# Editing an antibody Fv against an IPT/TIG domain-containing protein

Target sequence: MAYTEITVQSPTIAGVIPTNAAATLSDGNRFINTGREFVMITNNGTVNPVVVTIPTPQTINNLTIQDPTVSVAKDGIIKIIGPFPPSIYNNPVGGTDENEVYVEYDQATDVLISVFRV

Starting Fv: VH: QVQLVQSGAEVKKPGASVKVSCRASGYTFFYKVMSWVRQAPGQGLEWMGWIFASKGETDYSQKLQGRVTMTTDTSTNTVYMELRTLQSDDTAVYYCARGFSAYIGGGYGYNFEVWGQGTTVTVSS VL: DVVMTQSPLSLPVTLGQPASISCRSSQSLEYEDGQIYLNWFQQGPGQSPRRLIYKASNRDSGVPDRFSGSGSGTDFTLKISRVEAEDVGVYYCMQSLQNPPTFGGGTKVEIK

Here is the predicted structure of the unmutated complex.
Amino acid sequence: MAYTEITVQSPTIAGVIPTNAAATLSDGNRFINTGREFVMITNNGTVNPVVVTIPTPQTINNLTIQDPTVSVAKDGIIKIIGPFPPSIYNNPVGGTDENEVYVEYDQATDVLISVFRV
Amino acid sequence: QVQLVQSGAEVKKPGASVKVSCRASGYTFFYKVMSWVRQAPGQGLEWMGWIFASKGETDYSQKLQGRVTMTTDTSTNTVYMELRTLQSDDTAVYYCARGFSAYIGGGYGYNFEVWGQGTTVTVSS
Amino acid sequence: DVVMTQSPLSLPVTLGQPASISCRSSQSLEYEDGQIYLNWFQQGPGQSPRRLIYKASNRDSGVPDRFSGSGSGTDFTLKISRVEAEDVGVYYCMQSLQNPPTFGGGTKVEIK
């Protein structure tokens, strides 16, 4: 219940108008990841950048990986984030929301997300 | 709705230990940092430490290092804070607080957007 | 540790009048991402703290617009444009840039 799913879209030669969803705070958004996806974050807020965090639940040689943090500037700025290697970003097989990636925000007011696969 | 519900008040003698629970509902705490903050009677707020369940990481205030342990139970969405070797100046209200889970300045999630109701711990002889 | 200094320690105000609380940090709270990691909390009598302001100037959801935060670098201000009875309590600033996070000593707002 904590993360709201985002449908992955595919670009075409004719072009695709992105289907945006509202970013959510409790707890964020999620999408199915194969390693070919990227995220578009649009900050339509007028006050501050939004800080986006993408959890890295996997380990490498029993070492944890620091979650990347991305700042998206205010006033309609769009930032594209990705790709997401599944061996680092995917939720574990057999667990909650397996084979999905979580996206988290420090604020969600006027913040939009869409996800694409190439 | 996001809520943090803490265990009830405790009365302890000096030298004992206390373990306070903080149960999260309305979200999955595994990918969020949980902090503990205490407040002695008539005093300000004092950060005690944080735990990040997904990373298996903790950080404790230098003052409390060696006496505090934070643990989780992911099956029940519960964080525990245990304080050992209690002294009278550990009498306080103990709060859990959830923060945003960005790594900034050598730590996580300090903006404490959601707080528990508090657990009063009284240490008296 | 970053030292957070609040003033005044006690702030008696008349209902409907403005209030202003100052907070100073021993180091800049501006981070390389262009953001300011300064927060304000309100604690009513017998209650848990409640976040009012994050990133120096952003009001949390449900916080009345009579509360505003401002400042940069090391100097920060929380303003209440018209104090209401429900605003009684202790206000804390907190920096969340440097580990460990540190709180100011608090400012008690009370109706005179």

The target is an IPT/TIG domain-containing protein from a marine sediment metagenome, possibly one domain of a longer chain. The site spans strand residues, including V51, T53, T69 and E104, and loops carrying D27, N48, P49, Q66, D67 and D106. It mixes acidic side chains with polar and small hydrophobic ones.

Numbering runs sequentially along each chain rather than following an antibody scheme. Every effect described comes from a computed assessment of a predicted structure, with nothing measured. The parent sequence is the best design so far, and each round starts from it.

## Round 1: heavy-chain A102G

Heavy-chain A102, in CDR-H3, grazes target V51, T53 and T69. With glycine there, predicted binding is weaker, and the edit is dropped. The variant has no reliable pose, but removing the methyl group may loosen the fit or make the loop too flexible.

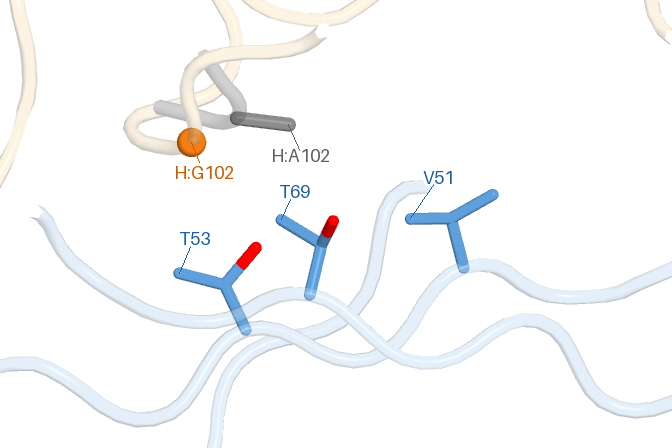
Heavy-chain A102G beside target V51, T53 and T69, with the old side chain gray, the new one orange and target residues blue. Throughout, dashed lines are the polar contacts of just the one model drawn; some don't hold up in repeat predictions, and the text doesn't count them.

## Round 2: heavy-chain A102L and Y103F

Leucine replaces the same lightly touching alanine, and phenylalanine replaces heavy-chain Y103, which rests against target Q66. The modelled interface deteriorates sharply, so neither edit is kept. No dependable pose emerges. Leucine may crowd the target strands, although its effect cannot be separated from the loss of the tyrosine hydroxyl.

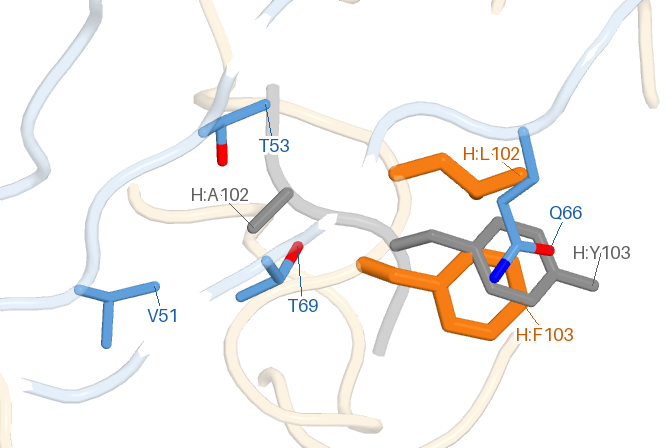
Heavy-chain A102L and Y103F, laid onto the earlier pose, with target V51, T53, Q66 and T69.

## Round 3: light-chain Q35L

Light-chain Q35, in CDR-L1, lies against target P49. The leucine variant is predicted to bind more tightly and becomes the parent sequence. Leucine contacts both N48 and P49 of the target, and its nonpolar surface probably suits the proline ring. New hydrogen bonds also link the light-chain K55 backbone and S57 to target N48, and light-chain N58 to target Q107.

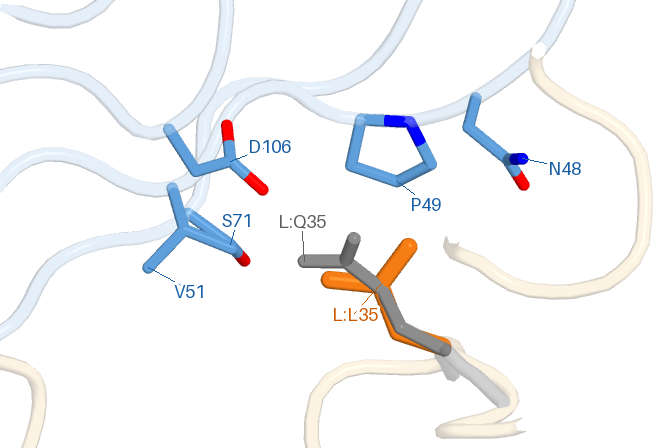
Light-chain Q35L with target N48, P49 and V51.

## Round 4: heavy-chain A102N

Asparagine takes the place of heavy-chain A102, which skims target V51, T53 and T69. Predicted binding is much weaker, and alanine stays. The variant cannot be placed with confidence; a larger, polar side chain may lack room or hydrogen-bond partners here.

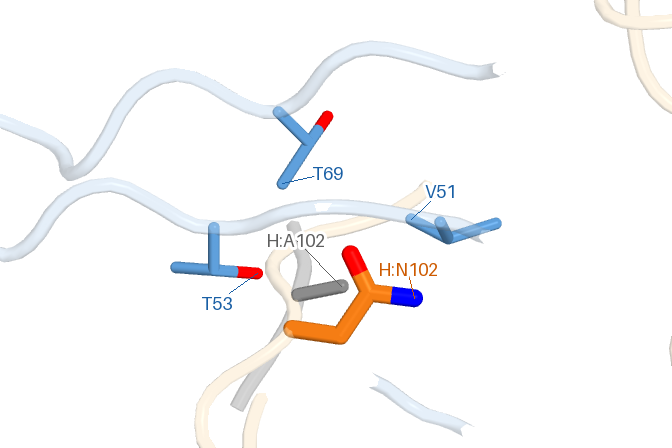
Heavy-chain A102N with target V51, T53 and T69.

## Round 5: heavy-chain E113T

Heavy-chain E113, in CDR-H3, makes only marginal contact with target L25. With threonine, the modelled interface deteriorates greatly, and the edit is discarded. Threonine has no consistent target contact, and light-chain S57 loses its hydrogen bond to target N48. These changes hardly explain so large an effect; glutamate may help shape the loop.

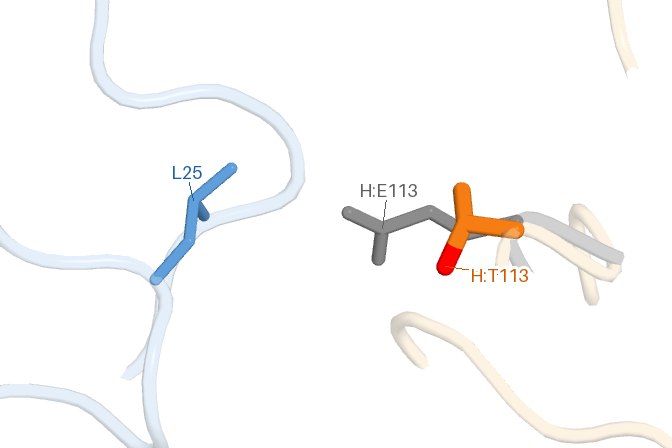
Heavy-chain E113T with target L25.

## Round 6: heavy-chain Y103V

Valine replaces the heavy-chain Y103 ring that leans on target Q66. This variant is predicted to bind more weakly and is set aside. Valine scarcely reaches Q66, suggesting that it is too short. Heavy-chain Y31 also loses contact with target P57, and the heavy-chain S101 backbone loses its hydrogen bond to target T53.

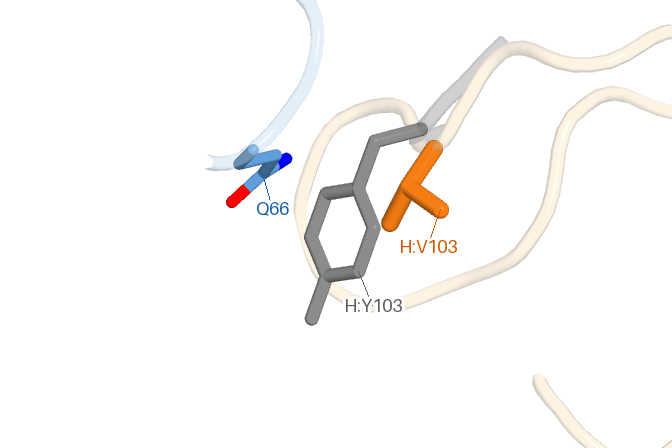
Heavy-chain Y103V with target Q66.

## Round 7: light-chain L35Y

Light-chain L35, in contact with target N48 and P49, becomes tyrosine. Predicted binding is far weaker, so the parent sequence keeps leucine. No trustworthy pose is available, but an aromatic ring may be too bulky beside this target loop.

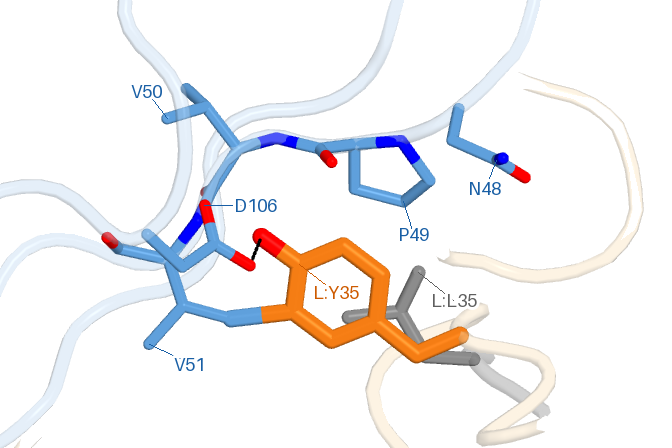
Light-chain L35Y with target N48, P49, V50, V51 and D106.

## Round 8: heavy-chain K32E

Heavy-chain K32, in CDR-H1, hydrogen-bonds to the backbone of target D27 and forms a salt bridge with target E104. When its charge is reversed, the modelled interface deteriorates severely, and lysine is retained. The variant's pose is uncertain, but repulsion between glutamate and these acidic neighbours is a likely cause.

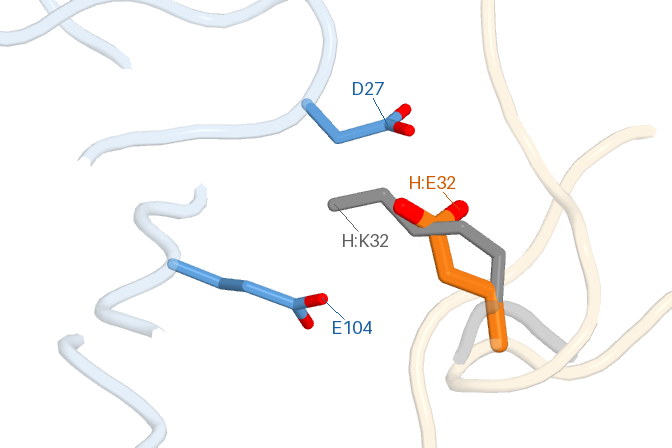
Heavy-chain K32E, laid onto the earlier pose, with target D27 and E104.

## Round 9: heavy-chain Y103T

Heavy-chain Y103, the partner of target Q66, now becomes threonine. The variant is predicted to bind much more weakly and is dropped. Threonine still contacts Q66, but hydrogen bonds vanish from heavy-chain S101 to target T53, and from light-chain K55 and S57 to target N48. Taken with valine, this suggests that short, beta-branched residues support the surrounding interface less well than tyrosine.

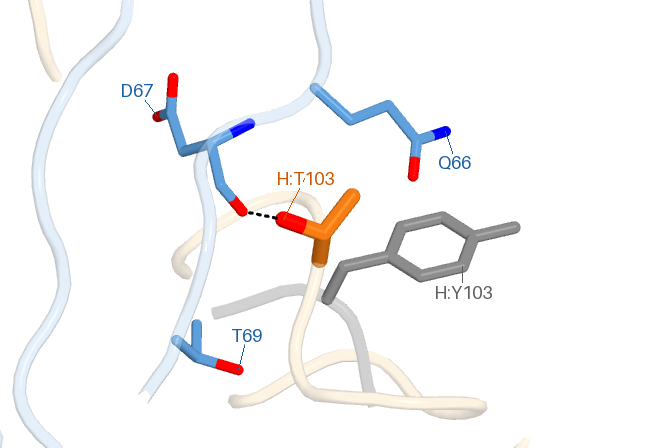
Heavy-chain Y103T with target Q66, D67 and T69.

## Round 10: heavy-chain T28Q and light-chain L35F

Heavy-chain T28, whose CDR-H1 backbone hydrogen-bonds to target D27, becomes glutamine. Light-chain L35, against target N48 and P49, becomes phenylalanine. Predicted binding is much weaker, and both edits are discarded. The pose is unresolved. Aromatic crowding would fit the L35Y result, but T28Q may also contribute.

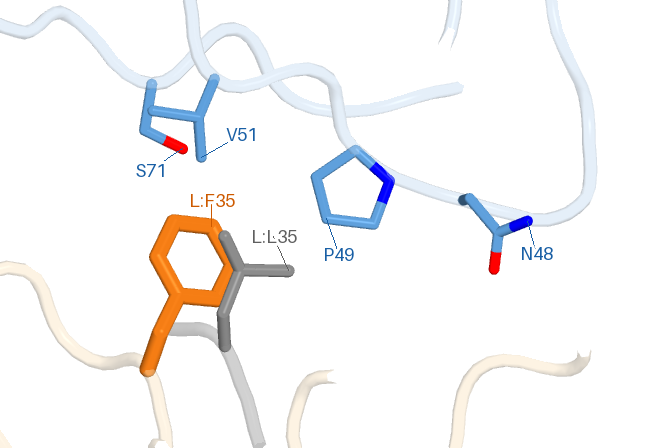
Light-chain L35F with target N48, P49, V51 and S71.

## Round 11: heavy-chain F30T and light-chain L35N

Threonine replaces heavy-chain F30, a CDR-H1 residue without lasting target contact, while asparagine replaces light-chain L35 beside target N48 and P49. The modelled interface improves, and both edits enter the parent sequence.

Threonine likewise finds no steady partner. Asparagine rests on target P49 and hydrogen-bonds to its backbone, while the hydrogen bonds from heavy-chain S101 to target T53 and from light-chain K55 and S57 to target N48 disappear. The short amide may suit the exposed backbone, but neither edit can be credited alone. The same bonds vanish in round 9, so their loss does not by itself decide an outcome.

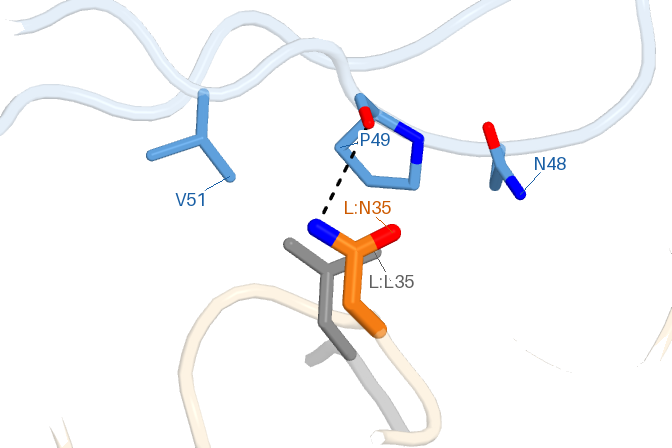
Light-chain L35N with target N48, P49 and V51.

## Round 12: light-chain N58T

Light-chain N58, in CDR-L2, hydrogen-bonds to target N48. Threonine leaves predicted binding about the same and is not adopted. The hydrogen bond persists, so a hydroxyl can apparently stand in for the amide.

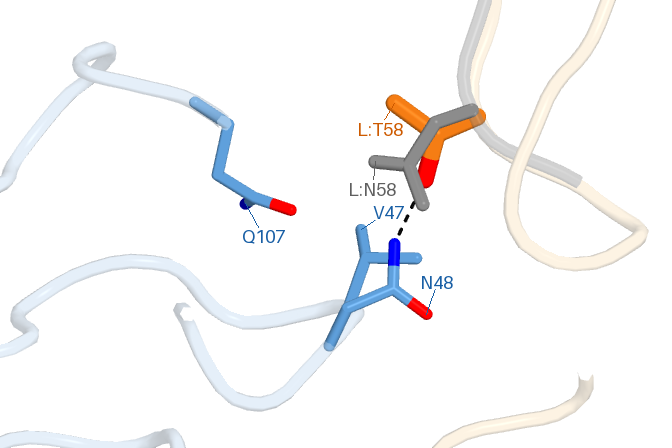
Light-chain N58T with target V47, N48 and Q107.

## Round 13: heavy-chain F100P and light-chain S57A

Proline replaces heavy-chain F100, which spreads from CDR-H3 across target V51, T53, E104, Y105 and D106. Alanine replaces light-chain S57, a CDR-L2 residue brushing target V47. The modelled interface fares about as well as before, and the parent sequence stands.

Proline keeps only the contact with target D106, and alanine still brushes V47. The contacts do not explain this tolerance; a stiffer loop or the alanine edit might offset the lost packing.

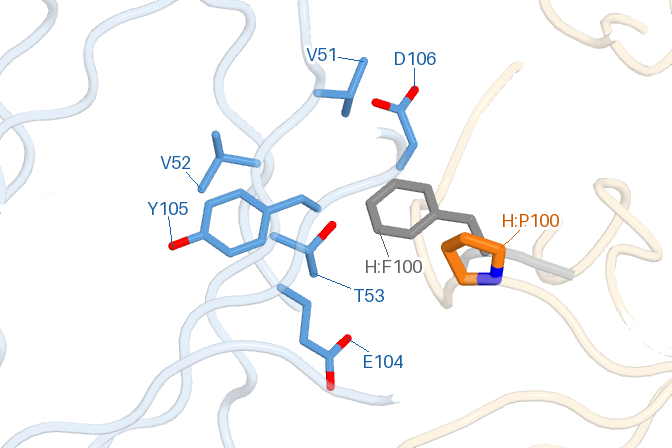
Heavy-chain F100P with target V51, T53, E104, Y105 and D106.

## Round 14: light-chain Y54H

Light-chain Y54, a framework residue, sits against target Q107. With histidine, predicted binding is essentially unchanged, and tyrosine stays. Histidine only grazes target N48, D106 and Q107. Light-chain N58 may compensate through new packing against N48 and a hydrogen bond to Q107.

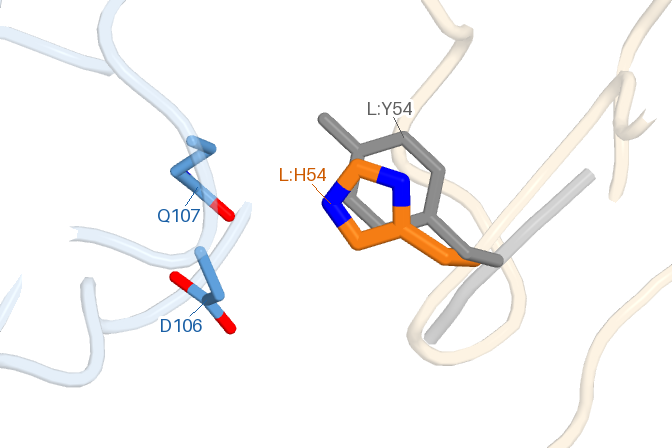
Light-chain Y54H with target D106 and Q107.

## Round 15: heavy-chain Y31R

Heavy-chain Y31, in CDR-H1, contacts target P55, P57 and Y102 and hydrogen-bonds to target N91. With arginine, predicted binding is stronger, and the edit joins the parent sequence. Arginine still lies along P55 and forms salt bridges with target D67 and E104, while heavy-chain K32 gives up its own bridge to E104. Engaging both carboxylates probably outweighs the lost contacts.

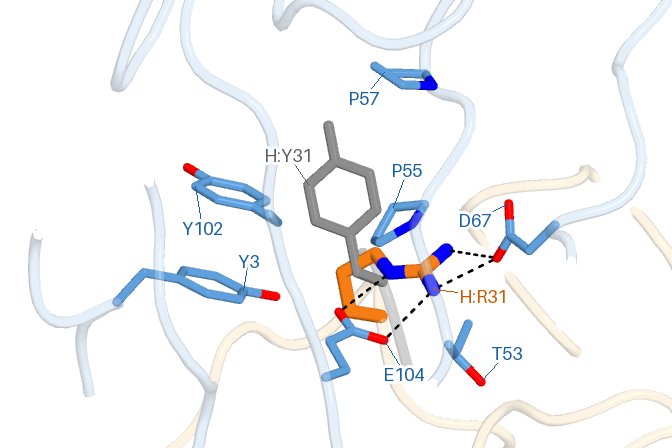
Heavy-chain Y31R with target P55, P57, D67, Y102 and E104.

## Round 16: heavy-chain Y27K

Heavy-chain Y27, in CDR-H1, touches target D27 only faintly in the parent sequence. Lysine makes little difference to predicted binding and is not carried forward. It finds no stable target partner, which may explain why the added charge brings nothing. Heavy-chain T28 trades its backbone hydrogen bond to target D27 for a packing contact.

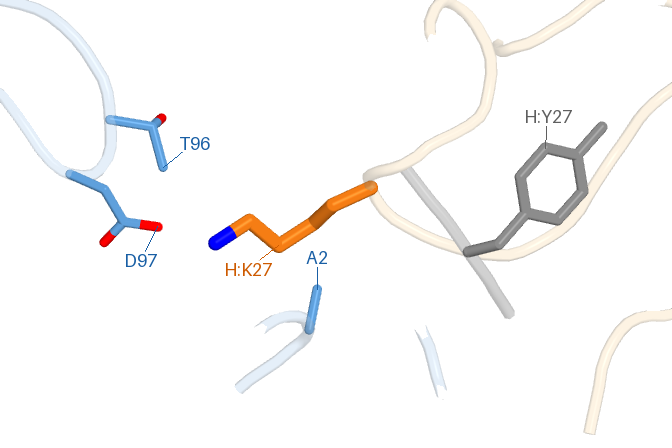
Heavy-chain Y27K, with the old binder laid onto the new pose, near target A2, T96 and D97.

## The best design

Final Fv: VH: QVQLVQSGAEVKKPGASVKVSCRASGYTFTRKVMSWVRQAPGQGLEWMGWIFASKGETDYSQKLQGRVTMTTDTSTNTVYMELRTLQSDDTAVYYCARGFSAYIGGGYGYNFEVWGQGTTVTVSS VL: DVVMTQSPLSLPVTLGQPASISCRSSQSLEYEDGNIYLNWFQQGPGQSPRRLIYKASNRDSGVPDRFSGSGSGTDFTLKISRVEAEDVGVYYCMQSLQNPPTFGGGTKVEIK

The best design comes from round 15 and differs from the start by heavy-chain F30T and Y31R and light-chain Q35N. Its predicted binding is much stronger than that of the starting Fv, and its interface is modelled with confidence.

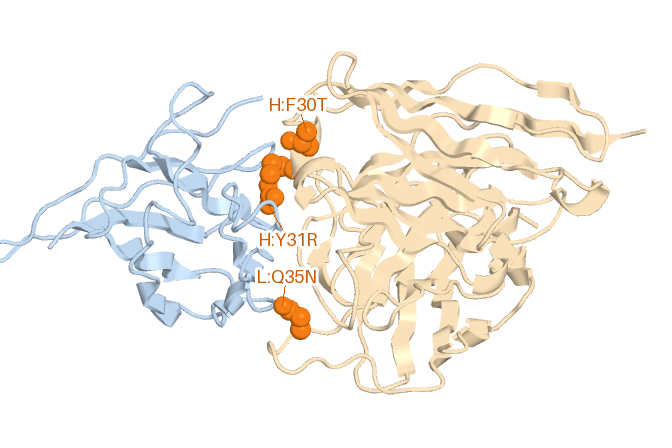
The final complex, with the target pale blue, the binder pale orange and side chains that differ from the start as orange spheres.

## What this target wants

The predictions favor positive charge facing the target's carboxylates. Heavy-chain R31 bridges target D67 and E104. Heavy-chain K55 pairs with target D67 and light-chain K55 with target D106, although neither lysine is tested by an edit.

Elsewhere they favor a close fit in size: alanine at heavy-chain 102, tyrosine at heavy-chain 103 against target Q66, and a medium-sized residue at light-chain 35 against target P49. There, leucine helps alone, and asparagine does better still when accompanied by heavy-chain F30T. Light-chain 58 accepts asparagine or threonine as a hydrogen-bond partner for target N48. Heavy-chain F100 and light-chain Y54 supply packing but appear replaceable.

The predictions argue against an acid at heavy-chain 32, glycine or larger side chains in place of heavy-chain A102, short beta-branched residues at heavy-chain 103, and aromatic rings at light-chain 35. They also favor keeping heavy-chain E113, however little of the target it touches.